Nanobody recognition of the lysozyme inhibitor MliC

The target, MliC (membrane-bound lysozyme inhibitor of c-type lysozyme) from Mesorhizobium sp. J18: MAVILLSACVASTETAQDGAQPRFATYSCDDGTEMTVEAVQDKVHVVGPHGTEVELPASPPTQRSRYGTPPYALVIEGTEALWMVSGEVPVTCNR

The starting binder, a nanobody of 112 residues: EVQLVESGGGLVQAGGSLRLSCVASGITFGDHYNAWYRQPPGNERDWVATIVIDLEFYADSVKGRFTVSRDNAKNTLYLQMNSLEPEDTATYYCWDKRYKIWGQGTLVTVSS

Computed backbone of the complex, before any changes:
Amino acid sequence: MAVILLSACVASTETAQDGAQPRFATYSCDDGTEMTVEAVQDKVHVVGPHGTEVELPASPPTQRSRYGTPPYALVIEGTEALWMVSGEVPVTCNR
Amino acid sequence: EVQLVESGGGLVQAGGSLRLSCVASGITFGDHYNAWYRQPPGNERDWVATIVIDLEFYADSVKGRFTVSRDNAKNTLYLQMNSLEPEDTATYYCWDKRYKIWGQGTLVTVSS
């Protein structure tokens, strides 16, 4: 009876892991600005470059990487977030 | 195994139209981030248009003239280019952000 419990079970203490998507994060953007992203249920509250403040729903709602509502989109992959505004060059941001 | 292949480039007169295609193999585009970039002769690669989810984003210089779209049944990304101008002359590249891969490019030359 080995209680070899899978100590290998990765403790998914989700807060603040590199590569994880925390509930609140500040990103440094390649254009020298900052962006904050806060997860609220199936949406994100974004304070984007130049002070844009918006809530974006996950789309599709079954995932937590892609969020958007015209004219905005946000794509989060690991520690990287890509900020999109219609008519503007996409802004890459990292945490 | 993952590959993006662009086609549809060529020589066209100003005011004309072209439709570029980018076929993916080894991955599925789906609703992920896919984009078109272009590299004018002797210049850096510039962003042109993006499709992600059902949302389309355009550089100011092409807005209203170019349309990006995606046919997931054919796993193909498109760029419809209308009202072409000589300044649109470039090699056009397909980009997949998730896998961070580029296609080989297709040359578009717009003559006046």
């Amino acid at each position: 009876m080995a209680v070899i419990l899978l100590s290998a079970c990765v403790a998914s203490t989700e807060t603040a892991q590199d590569g994880a998507q925390p509930r609140f994060a500040t990103y440094s953007c390649d254009d020298g600005t900052e962006m904050t992203v806060e997860a609220v249920q199936d949406k994100v509250h974004v304070v984007g470059p130049h002070g844009t403040e918006v809530e974006l729903p996950a789309s599709p709602p079954t995932q937590r990487s892609r969020y958007g509502t015209p004219p905005y989109a946000l794509v989060i992959e690991g520690t990287e977030a890509l900020w999109m505004v219609s008519g503007e060059v996409p802004v890459t941001c990292n945490r | 195994e993952v590959q993006l292949v662009e086609s549809g480039g060529g020589l066209v007169q100003a005011g004309g139209s072209l439709r570029l295609s980018c076929v993916a193999s080894g991955i599925t585009f789906g609703d992920h981030y896919n984009a078109w970039y272009r590299q004018p002769p002797g210049n850096e690669r510039d962003w042109v248009a993006t499709i992600v989810i059902d949302l389309e984003f355009y550089a100011d210089s092409v807005k209203g003239r170019f349309t990006v779209s995606r046919d997931n049944a054919k796993n193909t990304l498109y760029l419809q280019m209308n009202s072409l101008e000589p300044e649109d002359t470039a090699t056009y590249y397909c980009w997949d952000k998730r896998y961070k891969i580029w296609g080989q490019g297709t040359l578009v030359t717009v003559s006046s």

The site spans target strands bearing nonpolar residues (A73, V75, L82, M84) and charged ones (R66, E77, E80), together with the loop from S86 to P90. In the starting complex, the binder's CDR1 meets R66, L82 and M84, and CDR2 extends across the strands to the loop. Framework residue W47 rests on the target's E88, V89 and P90, while K97 of CDR3 pairs with its E77 and E80. Numbering is sequential along each chain and follows no antibody scheme.

All structures and binding effects described here are computed rather than measured. Each mutant is built from and compared with the parent sequence, meaning the best design up to that point.

1. When L55D and Y58E are introduced into the starting binder, predicted binding declines sharply. In the parent, these CDR2 residues have different roles: L55 lies against the target's G68 and P70, and Y58 makes a backbone-to-backbone hydrogen bond with its G87. The mutant cannot be placed reliably on the target. Replacing nonpolar surface with carboxylates near an already acidic site may be costly, although the two effects cannot be separated.

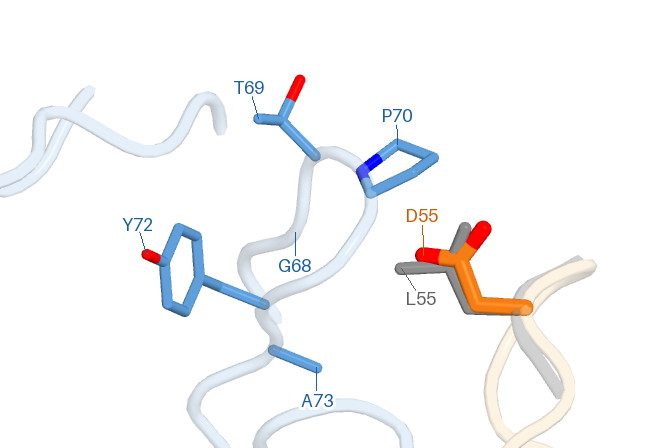
L55D overlaid on the parent's pose near target G68, P70 and Y72, with the old side chain gray, the new one orange and target residues blue. The close-ups each come from a single predicted structure, whose polar contacts are dashed; only those that persist from model to model count as bonds in the text.

2. Scoring V52Y with Y58F suggests better binding. The binder's V52 only grazes R66, A73 and V75, whereas Y52 packs against V75, L82 and M84 and hydrogen-bonds to E77. F58 keeps the backbone bond to G87. The binder also shifts: its D31 and H32 release R66, Y33 exchanges M84 for P90, and framework K63 gains a hydrogen bond to S86. A ring tipped with a hydroxyl plausibly suits a nonpolar patch bordered by glutamate, but neither mutation is tested alone. Both enter the parent sequence.

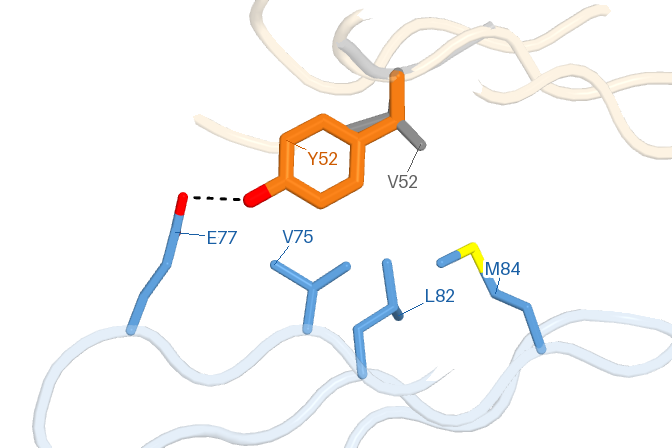
V52Y among target V75, E77, L82 and M84, with the old binder overlaid on the new pose.

3. Should the binder carry T50V and D54P, its affinity is expected to fall steeply. In the current pose, the binder's T50 scarcely reaches P90, and D54 forms a salt bridge with R66. No dependable pose emerges for the mutant. Proline removes the charge and restricts the CDR2 backbone, either of which could matter, as could the loss of the threonine hydroxyl. The parent is retained.

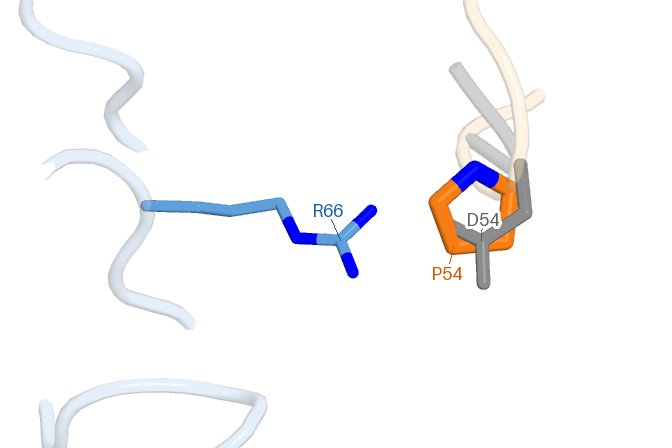
D54P overlaid on the parent's pose beside target R66.

4. When I53E is introduced into the parent sequence, predicted binding improves. The binder's I53 merely packs against the target's R66, while E53 forms a salt bridge with it, next to the one from D54. Y52 loses its contact with L82, evidently at a tolerable cost. Because this mutation stands alone, the gain can be assigned to it, and charge pairing with the arginine is the likely cause. I53E is carried forward.

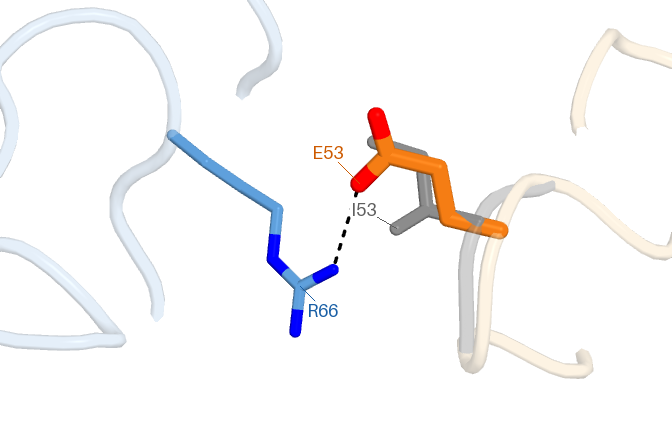
I53E beside target R66.

5. Scoring E53Q with L55S suggests much poorer binding. Both positions face the target's R66 in the parent, E53 pairing with its charge and L55 lying against it. Glutamine keeps the size of glutamate without the charge, and serine offers little packing surface. The mutant has no convincing placement, perhaps because both ways of holding the arginine are weakened together.

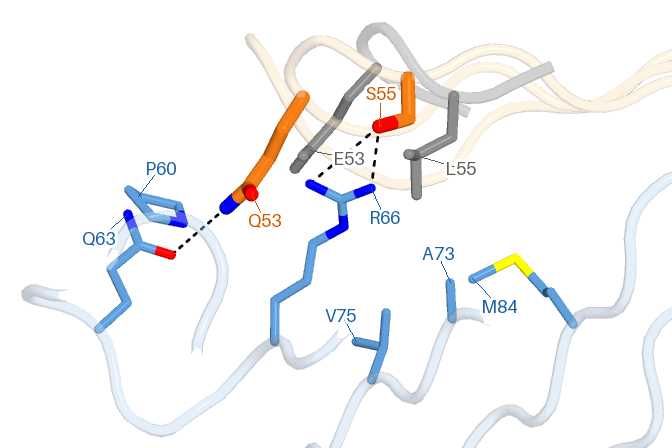
E53Q and L55S with target R66, A73, V75 and M84.

6. Should the binder carry T50S, its affinity is predicted to drop greatly. The binder's T50 only brushes M84 and P90. S50 still brushes P90, and K100 even gains a salt bridge with the target's E80. These contacts do not explain so large a loss. The threonine methyl group may help to support CDR2, but that is conjecture.

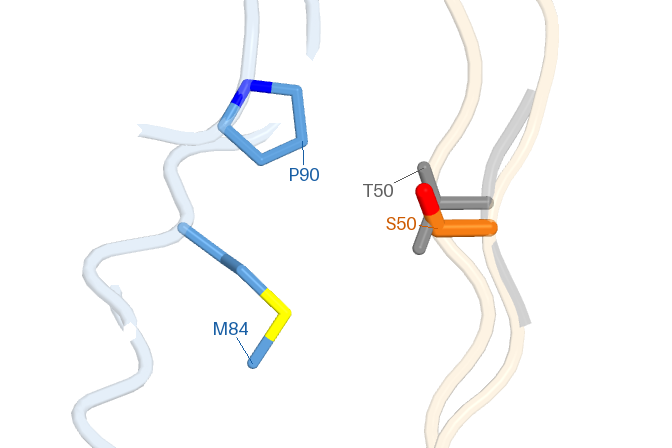
T50S near target M84 and P90.

7. When Y33Q and D54Y are introduced together, modelled binding declines markedly. The parent's Y33, in CDR1, covers the target's L82 and P90, and its D54 pairs with R66. The mutant yields no trustworthy pose. It puts a polar amide against a nonpolar patch and a bulky neutral ring in place of a salt-bridge partner, and either mismatch might suffice.

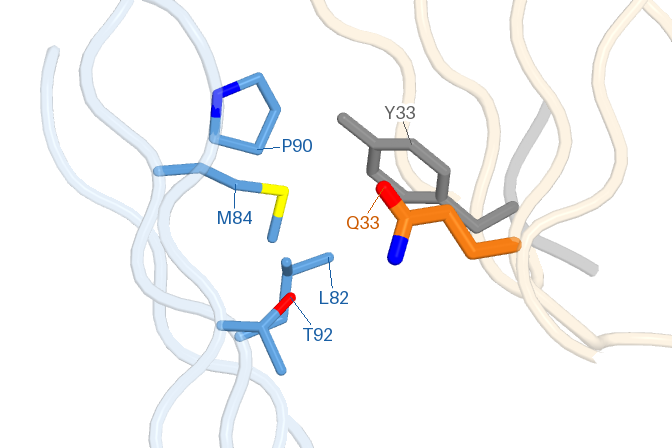
Y33Q near target L82, M84, P90 and T92.

8. Scoring E53Q with F57L suggests far weaker binding. The salt bridge from the binder's E53 to R66 disappears, leaving Q53 in only marginal contact with R66 and E77. F57 spreads over A73, M84, V85 and S86, whereas L57 retains only M84. New packing of Y52 on L82 and of L55 on M84 does not compensate. Lost charge and lost aromatic surface are both plausible causes.

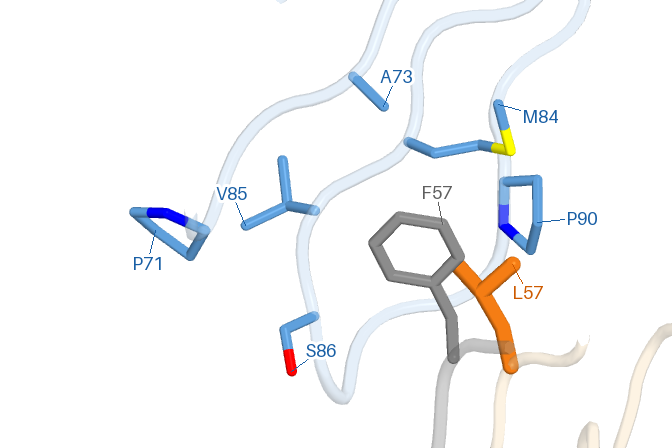
F57L among target A73, M84, V85 and S86.

9. Should the binder carry F58V and K97E, its computed affinity falls substantially. In the parent, K97 of CDR3 forms a salt bridge with the target's E80 and rests on T92, while F58 bonds to G87 through the backbone. The mutant finds no reliable pose. Repulsion between E97 and E80 is a natural explanation, though valine at 58 may contribute.

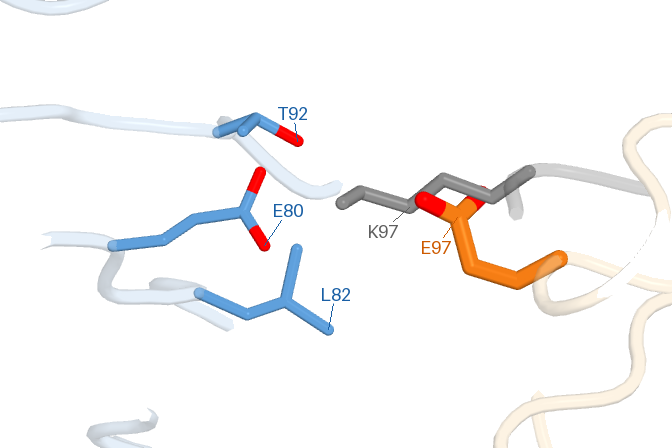
K97E near target E80, L82 and T92.

10. When Y52A and F58Y are introduced into the parent sequence, predicted binding deteriorates severely. Alanine lacks both the ring with which Y52 covers the target's V75 and the hydroxyl that bonds to E77. Tyrosine at 58 restores the starting residue, which could make the G87 backbone bond. With no credible pose for the mutant, suspicion falls mainly on position 52, but remains unconfirmed.

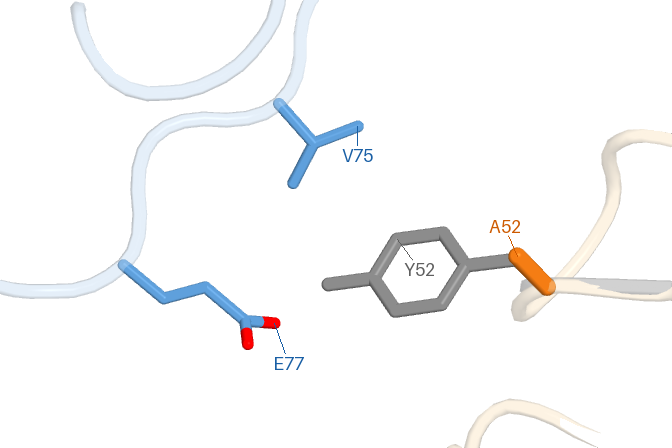
Y52A overlaid on the parent's pose near target V75 and E77.

11. Scoring L55V suggests much poorer binding. The binder's L55 packs against the target's R66, and with valine there the complex cannot be modelled with confidence. Nonpolar character alone is apparently insufficient. Valine is shorter and branches next to the backbone, so it may fail to reach the arginine or may disturb the CDR2 loop.

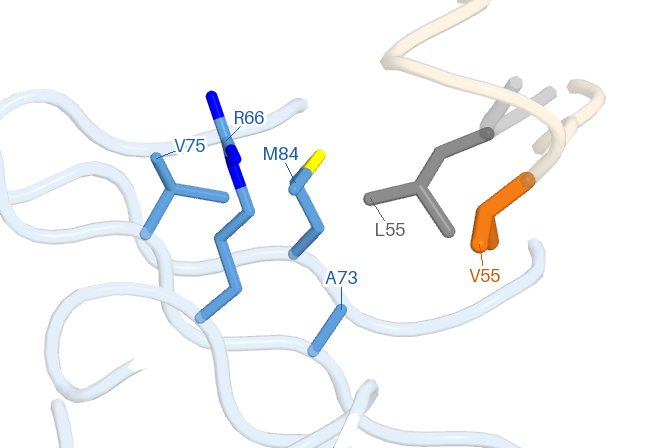
L55V near target R66, A73, V75 and M84.

12. Should the binder carry F57L and F58M, its affinity is expected to fall a long way. L57 again keeps M84 but gives up A73, V85 and S86. M58 loses the backbone hydrogen bond to the target's G87, which the binder's D60 makes instead. The same shrunken footprint in mutants 8 and 12 points to a need for the ring at 57, although F57L never appears alone.

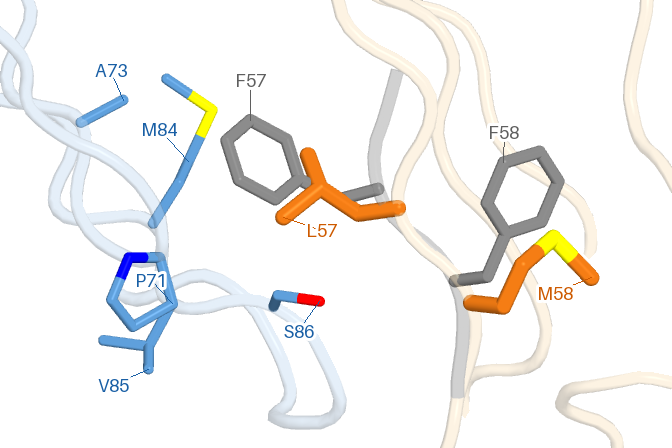
F57L and F58M with target P71, A73, M84, V85 and S86.

13. When L55I is introduced, predicted binding declines steeply. The parent's leucine lies against the target's R66, but its isomer gives no dependable pose. Since size and hydrophobicity are nearly unchanged, shape is the probable issue. Isoleucine shares valine's branch beside the backbone, which could account for both results.

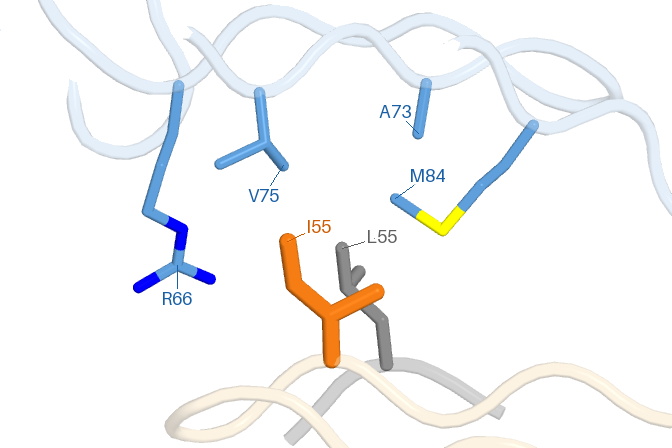
L55I near target R66, A73, V75 and M84.

14. Scoring Y52G with F58H suggests poorer binding, though by less than for mutant 10. G52 makes no stable contact in place of those from Y52 to V75 and E77, while H58 preserves the backbone bond to G87. The binder shifts, and its E53, D54 and L55 all leave R66. D31 and H32 take up the arginine as in the starting complex, and D31 also packs on the target's P60. This alternative grip may soften the loss, and it hints that Y52 helps to set the parent's orientation. The parent stays unchanged.

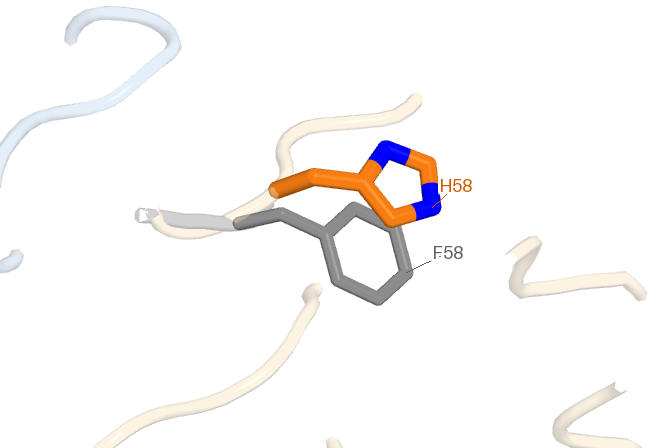
F58H, with no target residue close enough to be drawn.

15. Should the binder carry Y33F and Y52L, its affinity is predicted to fall sharply. The parent's Y33 lies on L82 and P90, and Y52 engages V75 and E77. Both replacements remain hydrophobic, yet no convincing pose results. Leucine cannot hydrogen-bond to E77, which may be the reason, but the hydroxyl lost at 33 cannot be excluded.

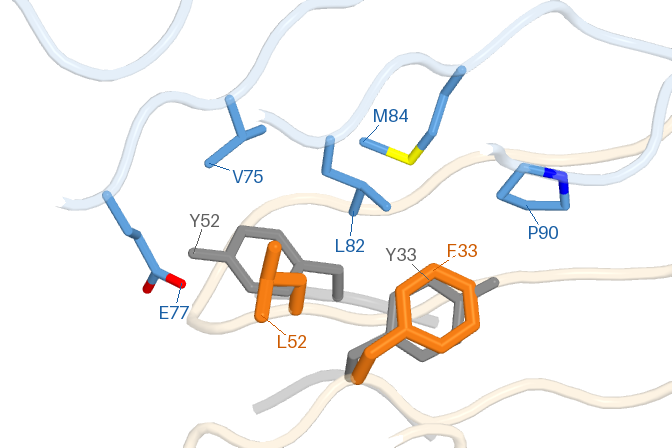
Y33F and Y52L among target V75, E77, L82, M84 and P90.

16. When Y52L and F58Y are introduced into the parent sequence, modelled binding is greatly reduced. The mutant cannot be reliably placed, so neither the parent's contacts from Y52 to V75 and E77 nor its bond from F58 to G87 can be shown to survive. Leucine at 52 fares badly here even with Y33 intact, consistent with a preference for tyrosine, although F58Y may share the responsibility.

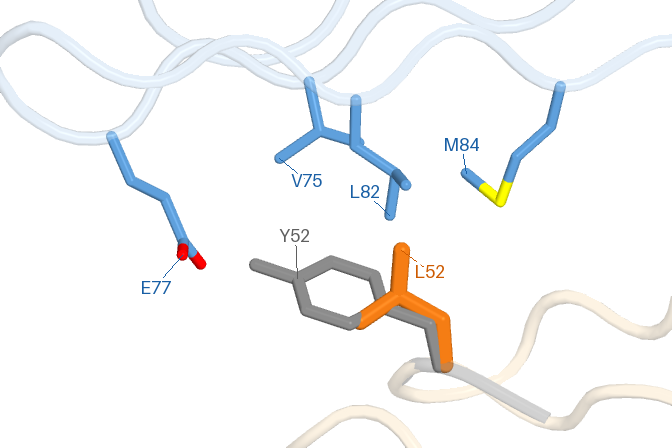
Y52L overlaid on the parent's pose near target V75, E77, L82 and M84.

The best design overall is mutant 4, which carries V52Y, I53E and Y58F. It is predicted to bind far better than the starting nanobody, and its interface is modelled with moderate confidence.

Its sequence: EVQLVESGGGLVQAGGSLRLSCVASGITFGDHYNAWYRQPPGNERDWVATIYEDLEFFADSVKGRFTVSRDNAKNTLYLQMNSLEPEDTATYYCWDKRYKIWGQGTLVTVSS

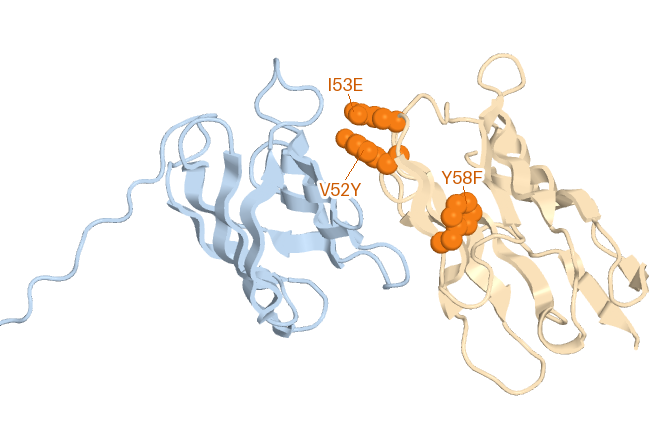
The final complex, with the target pale blue, the binder pale orange and the side chains that differ from the start as orange spheres.

Against this target, the predictions favor an interface centered on CDR2. The target's R66 is best met by acidic residues at binder positions 53 and 54, with leucine alongside at 55. The nonpolar strand surface suits aromatic rings: Y52 over V75 with a hydrogen bond to E77, F57 over A73 and M84 to S86, and Y33 over L82 and P90. The target's loop is held by W47, K63 and the backbone of F58, where the preferred side chain is less certain. K97 supplies a positive charge opposite E80.

The clearest changes to avoid are valine or isoleucine at 55 and serine at 50, each strongly disfavored on its own. Paired mutations also argue, less directly, against removing the charges at 53 and 54, shrinking the rings at 52 and 57, and placing an acid at 97.